Client: Which surface of the ribonuclease VapC does this antibody Fv cover?

Target: MTRPIIDASVALNWFLSSEHTPASLALLETEHIRAPDILTAEVRGVLRSLASTGDISTVVLSAMERRLGLLAIETLPSDPHLKEAYRLAQILSEPIYSCIYLALAMATDAPLVTSDRRFYSAVRRVGATGGQVRFVGEEV

Starting design: VH: EVQLVESGGGLVQPGGSLRLSCAASGYTLRYYWVHWVRQAPGKGLEWIGGILLAQELTIFSPKFKGRFTISADTSKNTAYLQMNSLRAEDTAVYYCARLDSDHVFDYWGQGTLVTVSS VL: DIQMTQSPSSLSASVGDRVTITCRASSSNPSIKVHWYQQKPGKAPKLLIYSNSNLYSGVPSRFSGSRSGTDFTLTISSLQPEDFATYYCQQHYDYPTFGQGTKVEIK

A model of the two together, with the target as the first chain:
């Protein structure tokens, strides 16, 4: 069992329908997925931003937040990985928050599964990190 | 092609129960919100509630919570509206509709008529 | 909860007329978005305009939508014979709620 690390882009596909929703739900339903403990805050932040702009309703937001709180996702501490995340952010020219997910994946010898094509491509181009990332629904 | 087809309407006495079906084709119902909207004869549209089956989410208008329930069956690609303790004012055409990412109802069924009278 | 008060409830117009239908929201919240539907007798509603002003695919360009404060407007620039129908606005800020409808009849 690989026990993949997922990021917020994958988790958001559970609630906001996209072409990657089927593969993202398959991970939730069939894998022992893990994430850094910042995942829930990041997902809630995106959903609340959508509600504040009127892109989702406040009733839907409340239901999604309740469901998110009930999901049994294994979370791991982010704090031990912040120093490495800063280093990766500089190497990759990517935001620190995205690199926390990558740093955790590297520290646990697990793949990071993402549905963010831009971040995926950035990580793939660097030899030290390229083997650590998968795109959701794509074969290794 | 996306299609929604309602069925299960008919004549029922006050206090009775009825289950409506919304069969979806051309897409996988499990991944999209499906909503129920009704329209009494000569009246406007009224939202009842909706379901997103993949995440086990159900939302309801406060008016209908408690008497109506919404469910779905992935293997049949079908959503259901269970109506209990029916009253004459529940007489309406019942539509199912799909919600897109902009939270608008982009596909509607043709509706099924429920008549509640003694 | 946000109520939509739609006016007029009905109107009579001739082919070629400019027709304007208004929905007023009970709240000035800038996050309110309004969608417009057309319904012909015995048929399900069809989406025309979404998020105040965006034309849905396949809808003729004579239909347009706009917002000013709490007033949301559907305009038909030159009424055609196929446009005689009932029109509904709908918001979704909290719960989906619909206006009462505007019946557009030929004169």

Consultant: A largely helical patch and its adjoining loops, roughly target residues 13–29 and 51–71. Numbering runs sequentially along each chain, not by an antibody scheme. All structures and binding changes here are model predictions, not observations. We compare each candidate with the reference, the best design so far.

Client: In CDR-L3, light-chain His92 hydrogen-bonds to the target's Gly54 backbone and rests against Ser57. Would His92→Ser bind weaker or stronger?

Consultant: Stronger, by prediction, so it becomes the reference. Serine gives up the hydrogen bond and only grazes Ser57. The contacts don't explain the gain, though a smaller residue may fit this loop more easily.

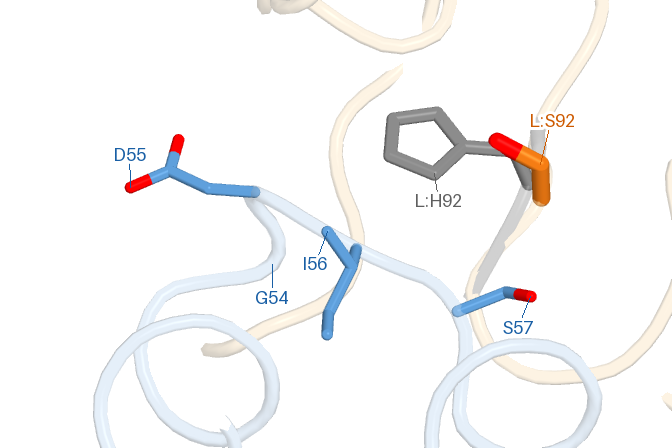
Light-chain His92→Ser near target Gly54 and Ser57, with the old side chain gray, the new one orange and target residues blue. The close-ups each come from a single predicted structure, whose polar contacts are dashed; the text goes by what most predictions agree on, which may be fewer bonds.

Client: Heavy-chain His103, in CDR-H3, lies against target Asp55 and Ile56. Does His103→Gln help or hurt?

Consultant: Neither, in the model. Glutamine, similarly sized and polar, covers the same residues. We keep histidine.

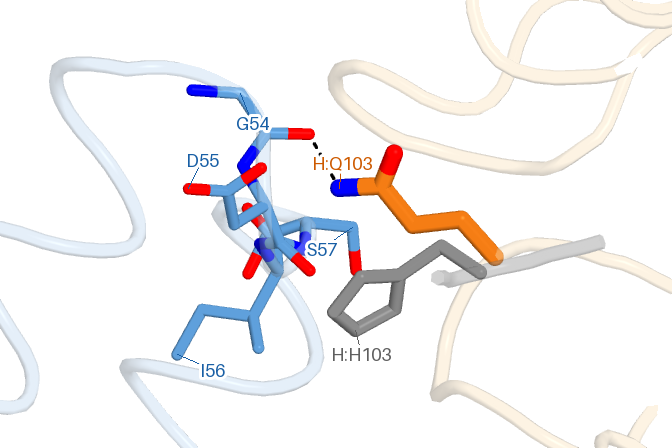
Heavy-chain His103→Gln near target Asp55 and Ile56.

Client: Heavy-chain Gln55, in CDR-H2, touches target Trp14, Phe15 and Arg67, hydrogen-bonding to Arg67 through both side chain and backbone. True or false: Gln55→Met would cost binding.

Consultant: False; the predicted gain is large, and this becomes the reference. Methionine keeps the backbone bond and both aromatic neighbours, and reaches target Leu28 and Leu71. A flexible nonpolar side chain probably suits this hydrophobic pocket far better than an amide, even at the price of a hydrogen bond.

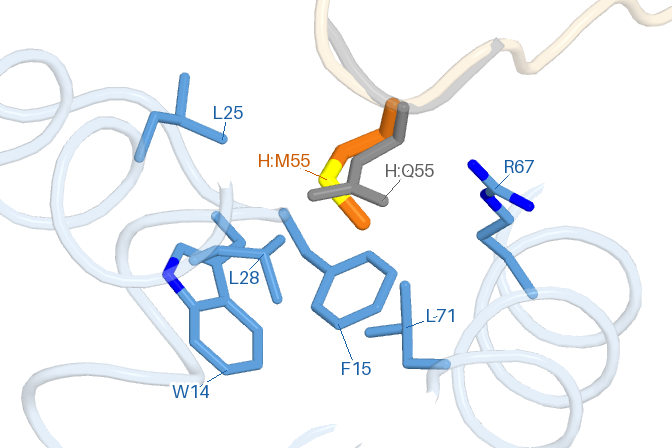
Heavy-chain Gln55→Met among target Trp14, Phe15, Leu28, Arg67 and Leu71.

Client: Heavy-chain Glu56 forms a salt bridge with target Arg67, Leu57 nestles against Ala63, Met64 and Arg67, and Ile59 meets Val59. Weaker or stronger with Glu56→Asp, Leu57→Ala and Ile59→Arg together?

Consultant: Much weaker, the model predicts, so the reference stands. Asp56 and Ala57 only brush target Arg67, and Arg59 hardly reaches Val60. The binder shifts, and heavy-chain Tyr31 and Tyr32 lose their hold on target Ser17. Stripping nonpolar cover from this helix is a plausible cause, but no single substitution can be blamed.

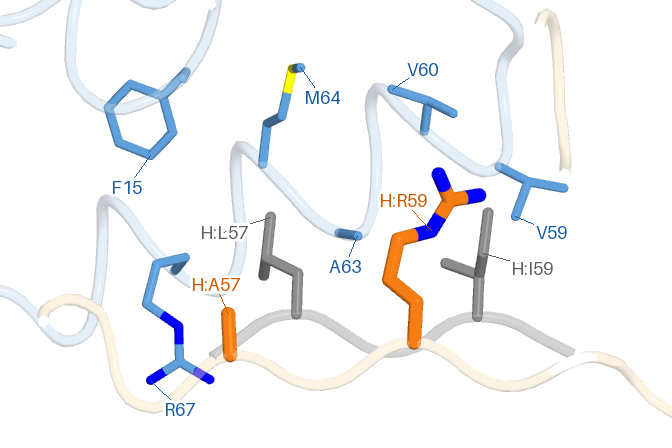
Heavy-chain Leu57→Ala and Ile59→Arg near target Val59, Val60, Ala63, Met64 and Arg67.

Client: Heavy-chain Leu52 skims target Trp14 and Phe15, Ala54 touches Leu25, and His103 touches Asp55. Does combining Leu52→Tyr, Ala54→Gly and His103→Gln help or hurt?

Consultant: Neither, as computed, and none is adopted. Tyrosine packs against both aromatics and hydrogen-bonds to Trp14's backbone, glutamine touches Asp55 and Ile56, and glycine nearly loses Leu25. A gain and a loss may be cancelling.

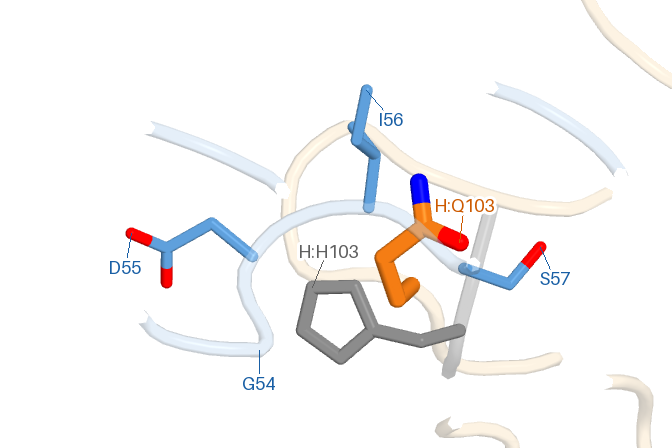
Heavy-chain His103→Gln beside target Asp55 and Ile56.

Client: Light-chain Ser31, in CDR-L1, hydrogen-bonds to the target's Ser52 backbone. True or false: Ser31→Ala would cost binding.

Consultant: False; predicted binding is retained. Alanine makes only glancing contact with target Ala51 through Gly54, so the bond seems dispensable, perhaps because water can replace it. The reference is unchanged.

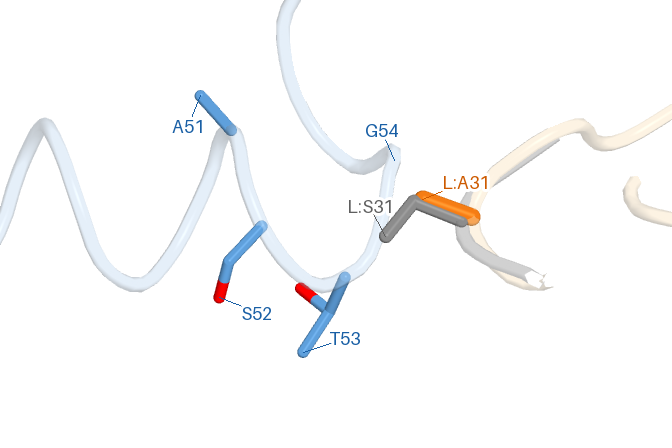
Light-chain Ser31→Ala near target Ala51 through Gly54.

Client: Heavy-chain Tyr32, in CDR-H1, leans on target Ser17. Would Tyr32→Leu bind weaker or stronger?

Consultant: Probably neither; the predictions are roughly equal. Leucine preserves that contact, although neighbouring heavy-chain Tyr31 loses its backbone bond to Ser17. The ring appears unnecessary, but tyrosine stays.

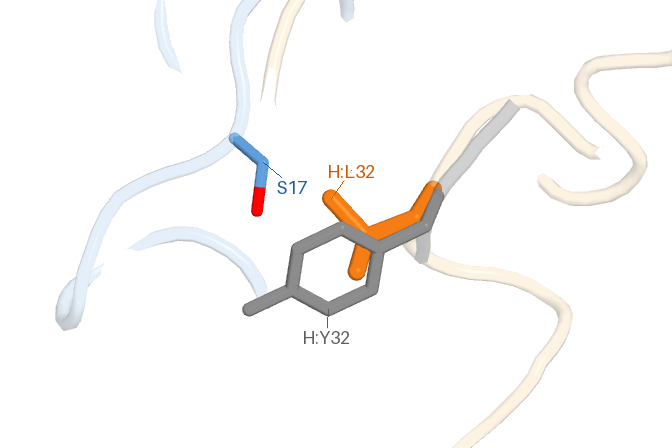
Heavy-chain Tyr32→Leu beside target Ser17.

Client: Light-chain Tyr93 lies against target Thr58 and hydrogen-bonds to it through its backbone. Does Tyr93→Phe help or hurt?

Consultant: Neither is expected, so we keep tyrosine. Phenylalanine retains the packing and the backbone-to-backbone bond, suggesting the hydroxyl adds little.

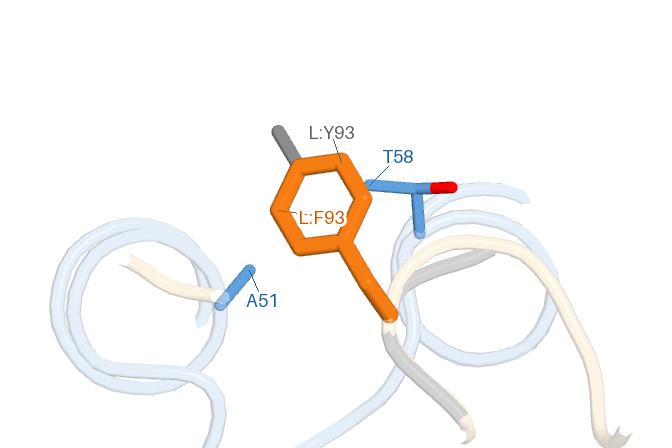
Light-chain Tyr93→Phe near target Ala51 and Thr58.

Client: Heavy-chain Arg30 makes a salt bridge with target Glu29, heavy-chain Ser101 has no stable contact, and light-chain Asp94 bonds backbone to backbone with target Val59. True or false: Arg30→Leu, Ser101→Arg and Asp94→Lys together would cost binding.

Consultant: True, the model loses binding, and we drop them. Leu30 has no lasting contact, Arg101 only grazes target Ser17 and Ser18, and Lys94 keeps the backbone bond. The missing salt bridge is a reasonable suspect, but the other charge changes could contribute.

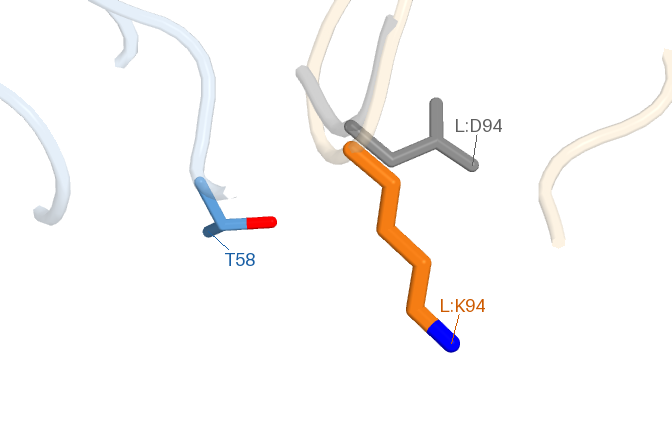
Light-chain Asp94→Lys near target Thr58.

Client: Heavy-chain Asp100, in CDR-H3, has no consistent target contact. Weaker or stronger with Asp100→Gly?

Consultant: Roughly equal, by prediction. Glycine makes none either, which probably explains it, though light-chain Asp94 gains a backbone bond to target Ser57. Aspartate stays.

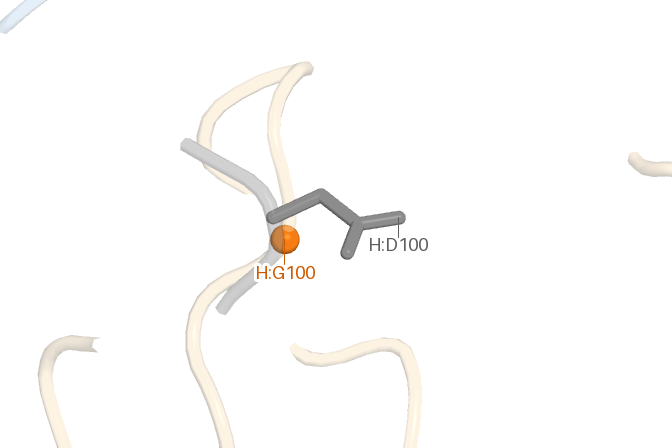
Heavy-chain Asp100→Gly, with no target residue close enough to draw.

Client: Back to light-chain Tyr93, against target Thr58. Does Tyr93→Trp help or hurt?

Consultant: Neither, in the prediction. The larger ring additionally reaches target Ala51, Ser52 and Gly54, and the backbone pairing persists. Covering these small residues apparently earns little, so the reference holds.

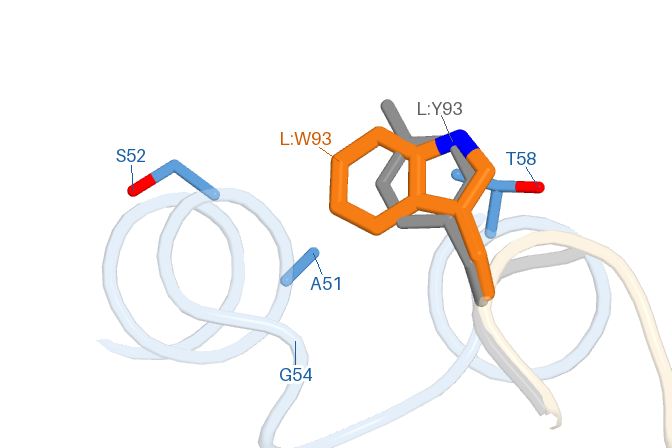
Light-chain Tyr93→Trp near target Ala51, Ser52, Gly54 and Thr58.

Client: True or false: light-chain Tyr93→Met, removing the ring beside target Thr58, would cost binding.

Consultant: False; modelled binding is about the same, and tyrosine remains. Methionine touches target Gly54 instead. Every variant here keeps the backbone pairing with Thr58, which may matter more than the side chain.

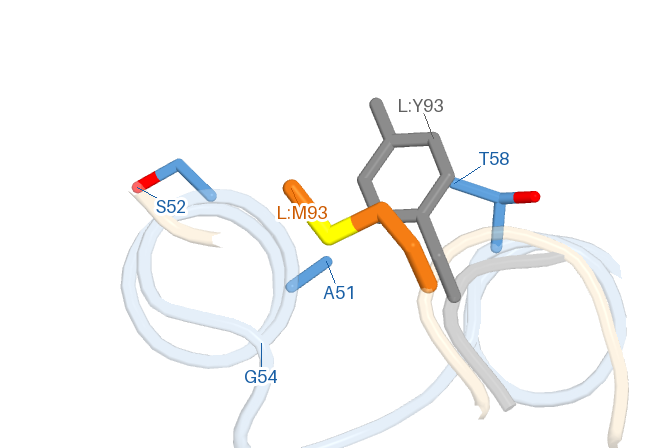
Light-chain Tyr93→Met near target Ala51, Ser52, Gly54 and Thr58.

Client: Heavy-chain Leu52 skims target Trp14 and Phe15, light-chain Ser31 bonds to the target's Ser52 backbone, and light-chain Pro96 has no stable contact. Weaker or stronger with Leu52→Tyr, Ser31→Ala and Pro96→Phe?

Consultant: Stronger, the model expects, and all three enter the reference. Tyr52 again packs against both aromatics and bonds to Trp14's backbone, Ala31 touches target Thr53, and Phe96 meets target Ser57 and Val60. Ala31 was neutral alone, so the new rings plausibly supply the gain, but neither is tried in isolation.

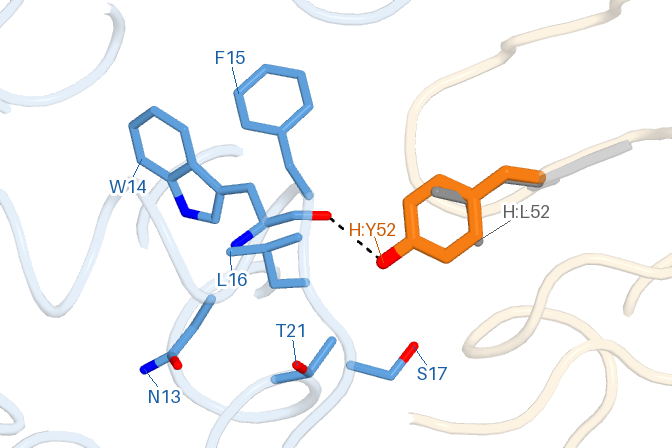
Heavy-chain Leu52→Tyr near target Trp14, Phe15 and Ser17.

Client: Light-chain Lys33 forms a salt bridge with target Asp55, bonds to Thr53's backbone and touches Gly54. Does Lys33→Tyr help or hurt?

Consultant: Neither, as modelled. Tyrosine keeps only the Gly54 contact. Perhaps those polar bonds barely repay the cost of shedding water. We keep lysine.

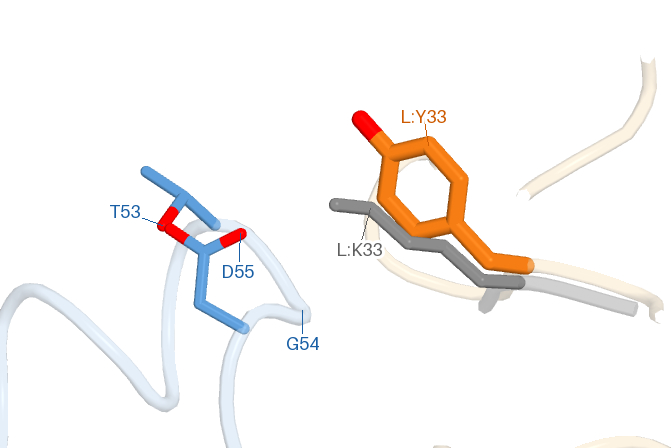
Light-chain Lys33→Tyr near target Thr53, Gly54 and Asp55.

Client: Heavy-chain Glu56 pairs with target Arg67, heavy-chain Ile59 touches target Val59, and light-chain Ser92 brushes target Ile56 and Ser57. True or false: Glu56→His, Ile59→Thr and Ser92→Asn together would cost binding.

Consultant: False; predicted binding holds level, and the reference stays. His56 trades the salt bridge for a backbone hydrogen bond to Arg67, Thr59 still meets Val59, and Asn92 remains marginal. That salt bridge looks replaceable, which points tentatively to heavy-chain 57 or 59 in the earlier large loss.

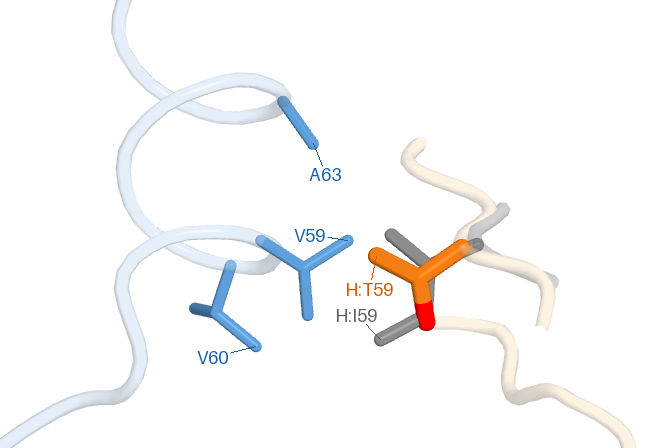
Heavy-chain Ile59→Thr near target Val59, Val60 and Ala63.

Client: Heavy-chain Tyr32 still rests on target Ser17. Weaker or stronger with Tyr32→Trp?

Consultant: Probably neither; the model puts them about level, so tyrosine stays. Tryptophan touches only Ser17, as leucine did, so extra bulk seems to find nothing more to grip.

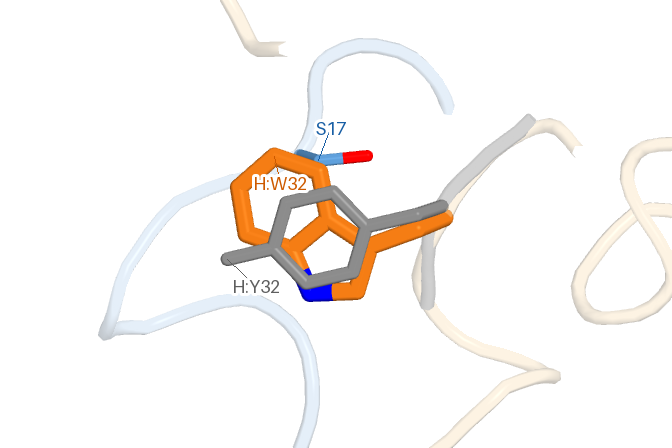
Heavy-chain Tyr32→Trp beside target Ser17.

Client: Which design is best overall?

Consultant: The one carrying heavy-chain Leu52→Tyr and Gln55→Met with light-chain Ser31→Ala, His92→Ser and Pro96→Phe. Its interface is confidently modelled, and its predicted binding is far stronger than the starting design's.

Final design: VH: EVQLVESGGGLVQPGGSLRLSCAASGYTLRYYWVHWVRQAPGKGLEWIGGIYLAMELTIFSPKFKGRFTISADTSKNTAYLQMNSLRAEDTAVYYCARLDSDHVFDYWGQGTLVTVSS VL: DIQMTQSPSSLSASVGDRVTITCRASSSNPAIKVHWYQQKPGKAPKLLIYSNSNLYSGVPSRFSGSRSGTDFTLTISSLQPEDFATYYCQQSYDYFTFGQGTKVEIK

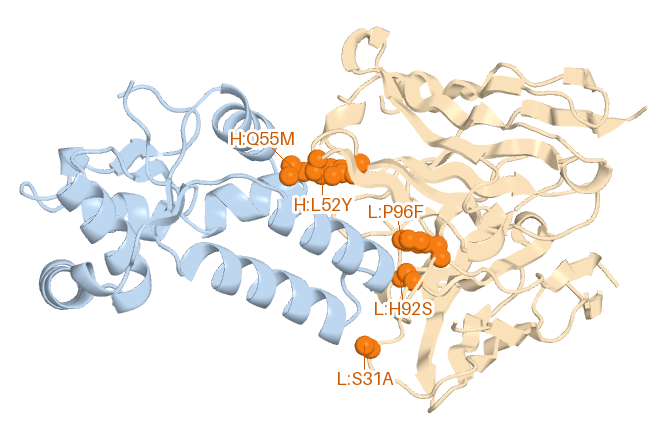
The final complex, with the target pale blue, the binder pale orange and side chains that differ from the start as orange spheres.

Client: So what does this target want from a binder?

Consultant: The predictions chiefly favor hydrophobic packing from CDR-H2. The clearest case is methionine at heavy-chain 55, reaching target Trp14, Phe15, Leu28 and Leu71. They also favor serine over histidine at light-chain 92 and, as part of a combination, aromatics at heavy-chain 52 against target Trp14 and Phe15 and at light-chain 96 against target Val60.

Preserve heavy-chain Leu57 and a compact, uncharged residue at 59 along the target's Val59–Arg67 helix, and heavy-chain Arg30 opposite target Glu29, although that evidence comes from grouped substitutions. Keep CDR-L3's backbone pairing with target Thr58 and Val59. Heavy-chain 32, 100 and 103 and light-chain 31, 33 and 93 tolerate the replacements tried. Avoid a polar amide in the hydrophobic pocket or thinner cover over the helix, and don't expect extra bulk against small target residues to improve predicted binding by itself.